# Designing a minibinder for the arginine-lined face of a DinB protein

A greasy leucine sits amid arginines and histidines on one face of the target, a DinB family protein from Actinomycetota. A 71-residue helical minibinder is modelled against this face. All structures and outcomes here are computed, with binding predicted from a model's assessment of the interface rather than measured.

Target sequence: MRRLGPRYAAPLTRLLPGEDGEVLRRRPDEHTWSALEYACHVRDVFDTYGARVARILAEDEPVLDSMDRDERPVRDRYNEQDPAVVAGQVADRAAALAAAFESLAPEAWERTAIHPYPEPAPRSLAWMARHVVHEGNHHLLDIGRVLRAARGR

Starting binder: SKYYYNFSDAHWEILEKVFDIYVALPVEALAEFLDLMDEFEANRDNADQALKNLEKKAQELLAKYEAKAAQ

Predicted structure:
């Protein structure tokens, strides 16, 4: 968990020689997010899971809402945000989420919620910690792939 | 992707090492790294062997660029 936030700094701050930072905002096509939009999404995933941890500690098997994944990029103007600020936000949110998981009592890891994805089903906090790490790593690939497409390489 | 969804903790342990390599590579190497990931994802019939091959190739790629940086 702690390693995931720092992993986003490199993709958002490293450019090819002579490359304009606008590549981070370039959608490869109208149906594919830019690298910056994926980074904003990951920031908001970490925030969402932070709230989910708190709720699961306070309630017995709550039914979790879906995240509004497709509405947020437009609503929150993802592609207009500052990449350096977003990279810092991803790091801060990942660290906060890692601290929340690290502070759990041993028995709290077995607490469950009805998780909405891929289908509504009971999932433990232990499952969610693994899921968030795996989802975050997959989104690092998404960032790399959309940059490759945007660069034409 | 749903392919990764069913990976075991042991599979993910190898993937974590590969992602550490990903972020350590220079930006010029990222296209080569992504080609390795595309090849890995295409070999769904034997995930255990595909992961071992991916880790080996990713390590070789990092070593290649570290040698270049030392020159």
């Amino acid at each position: 968990m702690r390693r995931l936030g720092p992993r986003y700094a490199a993709p958002l701050t490293r450019l090819l020689p002579g490359e304009d930072g606008e590549v981070l905002r370039r959608r490869p096509d109208e149906h594919t997010w830019s690298a910056l939009e994926y980074a904003c999404h990951v920031r908001d995933v970490f925030d969402t899971y932070g709230a989910r941890v708190a709720r699961i500690l306070a309630e017995d098997e709550p039914v979790l809402d879906s995240m509004d994944r497709d509405e947020r990029p437009v609503r929150d103007r993802y592609n207009e945000q500052d990449p350096a600020v977003v990279a810092g936000q991803v790091a801060d949110r990942a660290a906060a989420l890692a601290a929340a998981f690290e502070s759990l009592a041993p028995e709290a890891w077995e607490r469950t919620a009805i998780h909405p994805y891929p289908e509504p089903a009971p999932r433990s906090l232990a499952w969610m910690a693994r899921h968030v790490v795996h989802e975050g790593n997959h989104h690092l690939l998404d960032i790399g792939r959309v940059l490759r497409a945007a660069r034409g390489r | 992707s749903k392919y990764y969804y069913n990976f075991s903790d042991a599979h993910w342990e190898i993937l974590e090492k590969v992602f550490d390599i990903y972020v350590a590579l220079p930006v010029e190497a990222l296209a080569e790294f992504l080609d390795l990931m595309d090849e890995f994802e295409a070999n769904r019939d034997n995930a255990d062997q595909a992961l071992k091959n991916l880790e080996k190739k990713a390590q070789e790629l990092l070593a290649k660029y570290e040698a270049k940086a030392a020159q």

The leucine is target L141. Each variant mutates the parent sequence, meaning the best binder so far.

## Position 22 and the surrounding helices

Problem: What do Y22E + A31E, in binder helices 1 and 2, do to the starting design?

Solution: Computed binding goes down sharply. Y22 lies against target L140 and L141 and hydrogen-bonds to the backbone of target L140 and G144. E22 trades all this for a salt bridge to target R14, while E31 pairs with target R153. The new charge pairs probably cannot replace the ring, though neither mutation is tested alone.

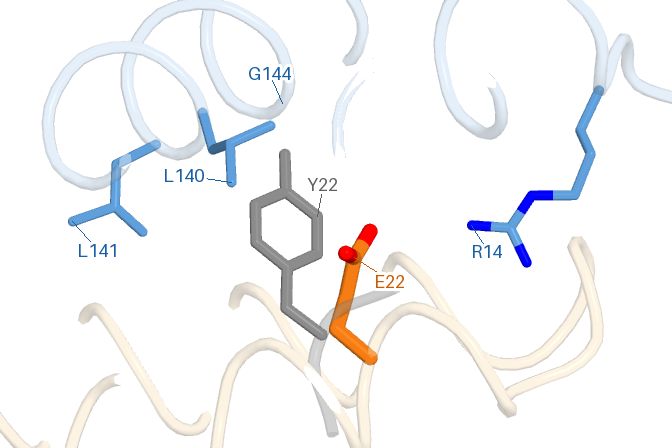
Y22E beside target R14, L140, L141 and G144, with the old side chain gray, the new one orange and target residues blue. These views use one predicted model apiece and draw its polar contacts as dashes; the text counts only contacts that most of the models share.

Problem: How does L25F + E41A, in the loop after helix 1 and in helix 2, fare?

Solution: The pair is predicted to be very harmful. F25 keeps the backbone hydrogen bond to target R14, but A41 cannot form the glutamate's salt bridge with target R145. Binder Y22 also loses part of its hold on the target leucines. Either mutation could be responsible.

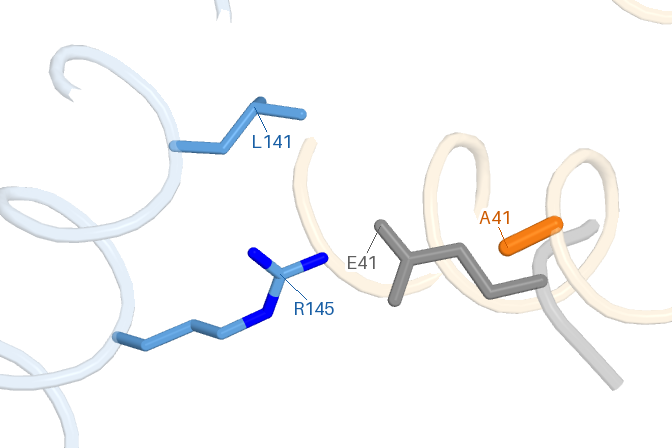
E41A with target L141 and R145.

Problem: Does D48T, in helix 3, matter?

Solution: It is predicted to be harmless, with no gain either. Neither side chain makes steady contact with the target. A hydrogen bond from binder W12 to target H134 disappears at no evident cost.

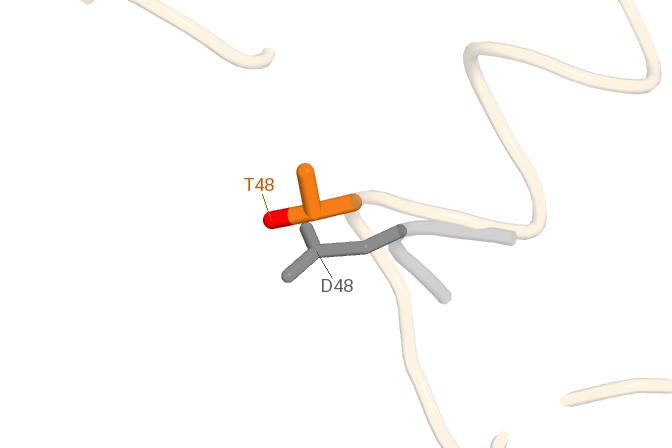
D48T, with no target residue near enough to draw.

Problem: What happens with the smaller ring of Y22H?

Solution: The variant underperforms in silico. H22 still touches target L140, but loses target L141 and the tyrosine's hydrogen bonds. The binder shifts, and its E16 lets go of target R7. Histidine seems too short and polar to stand in for tyrosine.

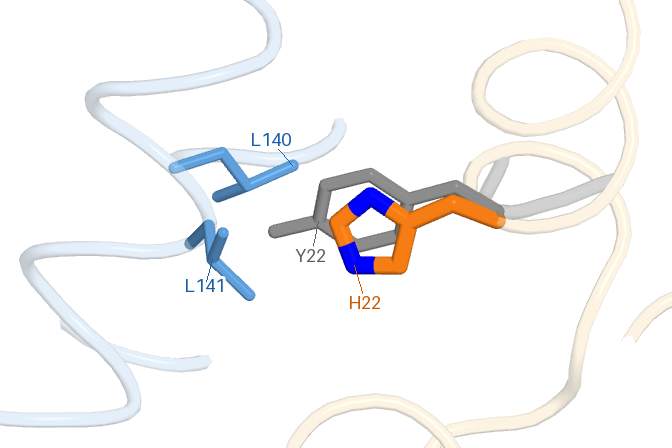
Y22H with target L140 and L141, the old binder laid onto the new pose.

Problem: What is the effect of F19S + L34K, in helices 1 and 2?

Solution: This variant is far inferior by the score, and the model cannot place it reliably. In the parent sequence, F19 rests on target N137 and L141, and L34 on target G144, R145 and R148. Serine removes a large nonpolar surface and lysine brings positive charge toward arginines, so both plausibly hurt.

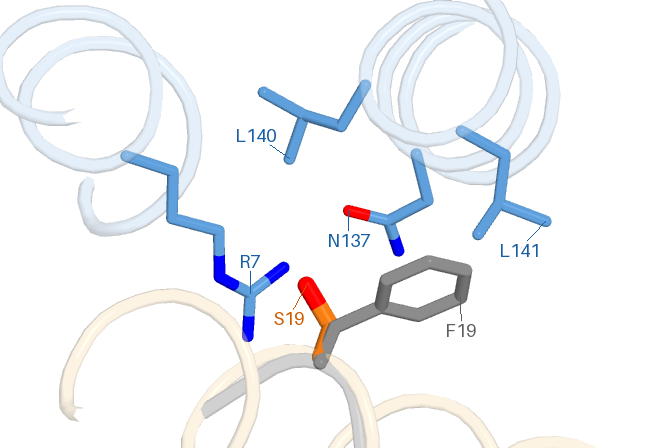
F19S with target R7, N137, L140 and L141, the variant laid onto the earlier pose.

Problem: How does the purely nonpolar side chain of Y22L compare?

Solution: Computed binding falls steeply. L22 touches target N137, L140 and L141, and its backbone bonds to target R7, but the tyrosine's hydrogen bonds are gone and the pose shifts. Greasiness alone appears insufficient, so tyrosine's shape or hydroxyl probably matters.

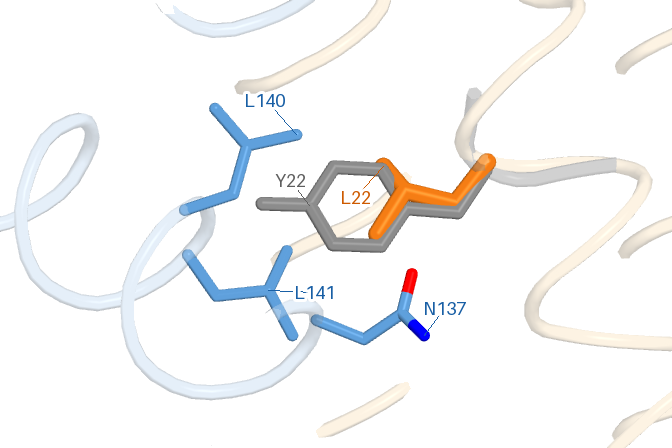
Y22L with target N137, L140 and L141, the old binder laid onto the new pose.

## Helix 2 and the N-terminal loop

Problem: What comes of adding acids to helix 2 with A31E + L34E?

Solution: The pair is predicted to be helpful, and this variant becomes the parent sequence. Where L34 offered only nonpolar contact, E34 lies along target R148 and R153 and forms a salt bridge with R148. E31 reaches target L16, whereas the alanine had no steady partner.

The binder also shifts: its W12 gains target N137, H138 and L141, while its Y22 leaves target L140. Negative charge likely suits this arginine cluster, but the credit belongs to the pair.

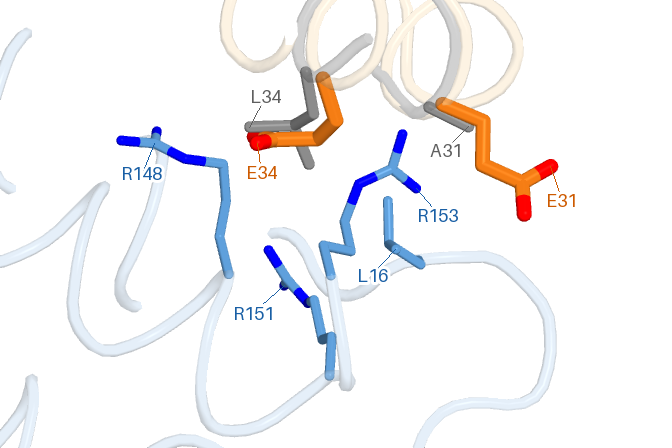
L34E + A31E with target L16, R148, R151 and R153, the old binder laid onto the new pose.

Problem: What about Y3E + L30F, in the N-terminal loop and helix 2?

Solution: Computed binding holds level, so neither mutation is kept. Y3 only grazes target H138, whereas E3 bonds to it through the backbone and pairs with target R145. F30 keeps the leucine's contact with target R14 and adds target L16. These extra contacts bring no predicted advantage.

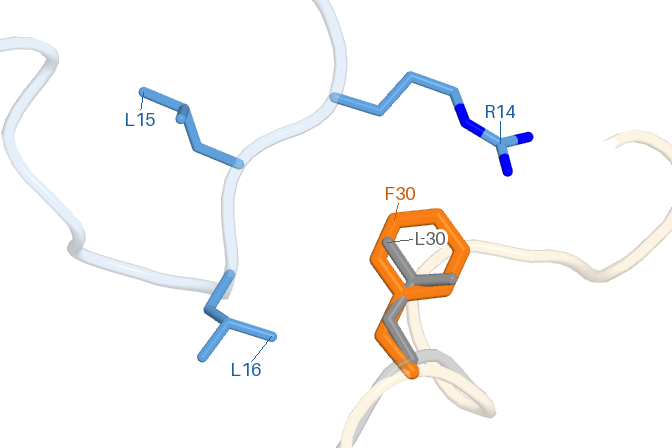
L30F with target R14, L15 and L16.

## Along helix 1

Problem: How does the binder respond to L15Y + F19E?

Solution: It underperforms badly in silico. Binder Y15 touches target L141 as the leucine did. F19, however, spans target R7, N137, L140 and L141, and E19 retains only R7. Binder E16 also loses its salt bridge to that arginine. Putting a charge where a ring covered leucines is the likelier cause.

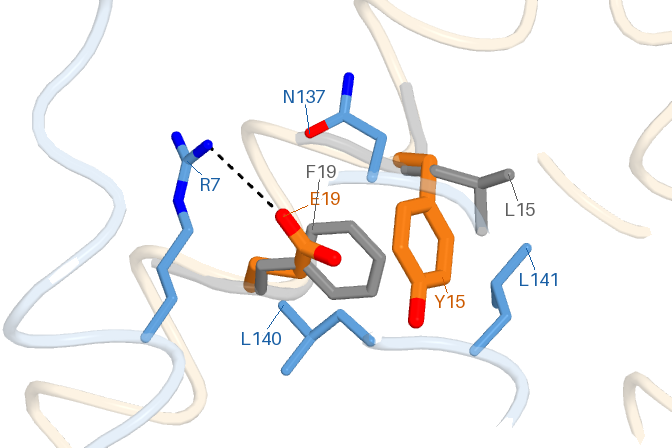
F19E + L15Y with target R7, N137, L140 and L141.

Problem: What does the milder exchange F19L do?

Solution: It is inferior by the score. L19 holds on to target R7 and L140 but no longer reaches target N137 or L141. This single mutation suggests that the position needs the breadth of a ring as well as nonpolar character.

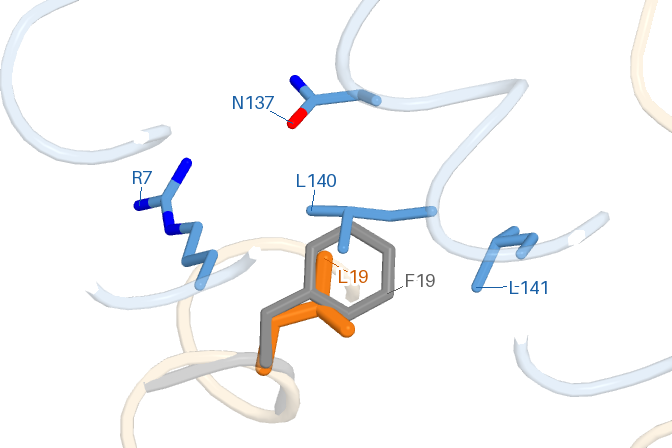
F19L with target R7, N137, L140 and L141.

Problem: What follows from removing a charge with E16I?

Solution: Computed binding goes down. E16 forms a salt bridge with target R7 and a hydrogen bond with target N137. Isoleucine still rests against N137 but can make neither bond, and binder F19 slips off that asparagine. This spot seems to call for a polar partner.

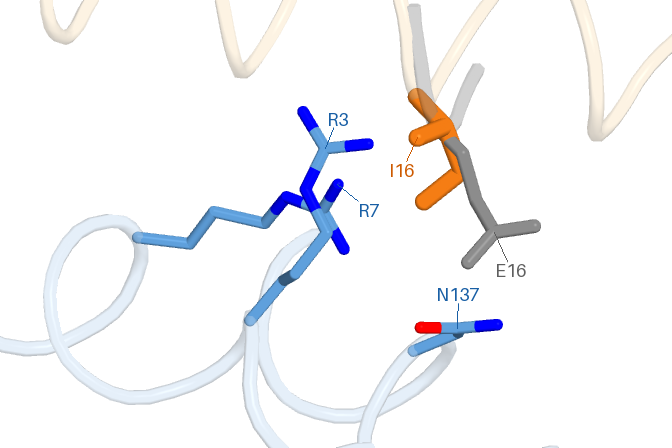
E16I with target R3, R7 and N137.

Problem: What does H11D, near the start of the helix, change?

Solution: The variant outperforms in silico and becomes the parent sequence. Neither residue has a steady target contact, so the contacts offer no direct explanation. Elsewhere, binder L15 gains target N137, binder E34 forms a salt bridge with target R153, and binder W12 leaves target L141. Aspartate may stabilize the helix's N-terminal end or complement the positive target surface from a distance.

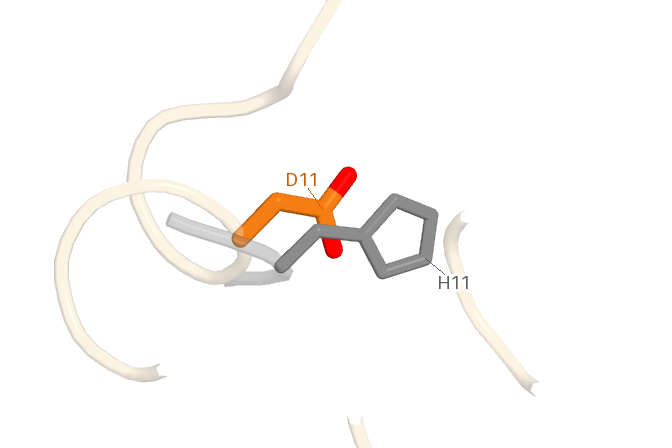
H11D, with no target residue near enough to draw.

## Position 20 and the binder's aromatics

Problem: How does D20W, in helix 1, compare with the parent sequence?

Solution: It is predicted to be severely harmful. D20 forms salt bridges with target R3 and R7, while tryptophan merely brushes R7, and the binder adopts a different pose. Lost charge, added bulk or both could explain this.

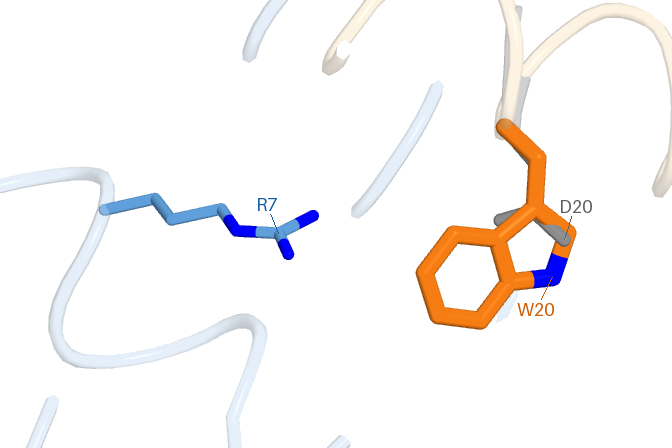
D20W with target R7, the old binder laid onto the new pose.

Problem: And the longer acid of D20E?

Solution: Computed binding is about unchanged, and D20 stays. E20 preserves the salt bridges to target R3 and R7 and also lies against R7. Charge apparently matters more than exact length, perhaps because arginine side chains are flexible.

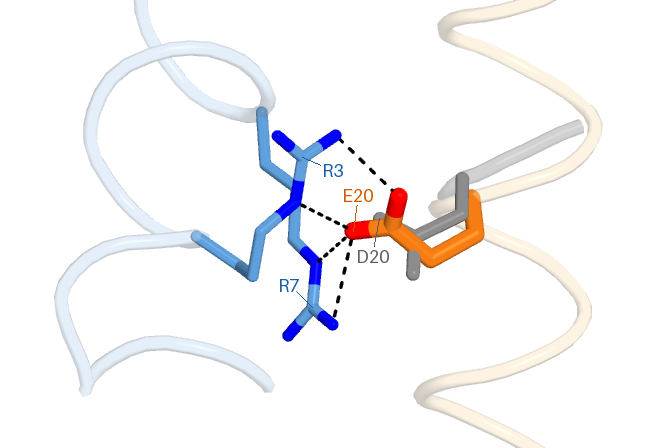
D20E with target R3 and R7.

Problem: What results from F7R + D20L, in the N-terminal loop and helix 1?

Solution: The variant is far inferior by the score. Binder F7 covers target L141 and D20 pairs with target R3 and R7, but neither replacement finds a steady partner, and the pose changes. This fits a need for an acid at position 20, although the new arginine may share the blame.

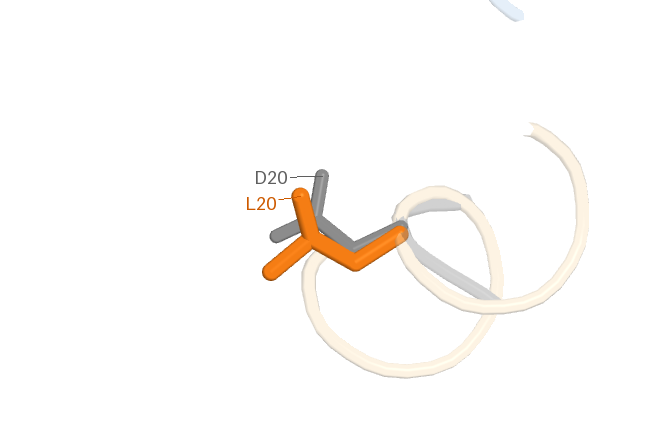
D20L, the old binder laid onto the new pose, with no target residue near enough to draw.

Problem: What happens when Y3W + Y22L replaces tyrosines in the N-terminal loop and helix 1?

Solution: Computed binding drops a long way. In the parent sequence, Y3 lies on target R145, and Y22 rests on target A10 and P11 with a backbone hydrogen bond to target R14. The variant docks differently, with W3 on target H134 and L22 on target N137 and L141, its backbone bonded to target R7. The result echoes Y22L alone, though Y3W may contribute.

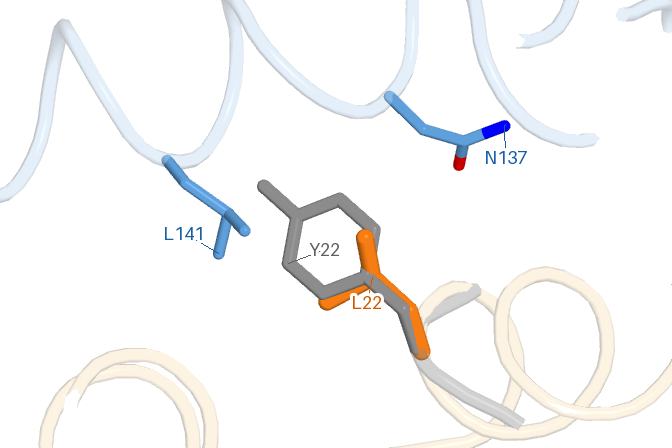
Y22L with target N137 and L141, the old binder laid onto the new pose.

## The whole interface

The best design carries H11D + A31E + L34E. It far outperforms the start in silico, and its modelled interface is confident.

Final binder: SKYYYNFSDADWEILEKVFDIYVALPVEALEEFEDLMDEFEANRDNADQALKNLEKKAQELLAKYEAKAAQ

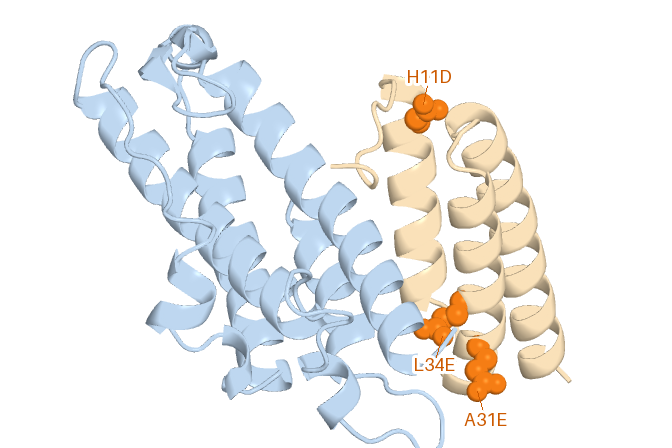
The final complex, with the target pale blue, the binder pale orange and side chains that differ from the start as orange spheres.

The predictions favor a nonpolar core flanked by acids. Binder F19 covers target L140 and L141, joined on L141 by binder Y5, F7 and L15, while binder W12 lies over target H134, N137 and H138. Position 22 does best as tyrosine, which ends up against target A10 and P11.

On one flank, target R3 and R7 are best met by binder E16 and either aspartate or glutamate at position 20. On the other, binder E34, D35 and D38 engage the cluster of target R148, R151 and R153. The predictions also favor E31 alongside E34, and D11 despite its lack of steady contact.

They argue against shrinking or charging the rings at binder positions 19 and 22, and against nonpolar replacements for the acids at 16 and 20. Acids appear most useful where they face arginines without displacing those rings.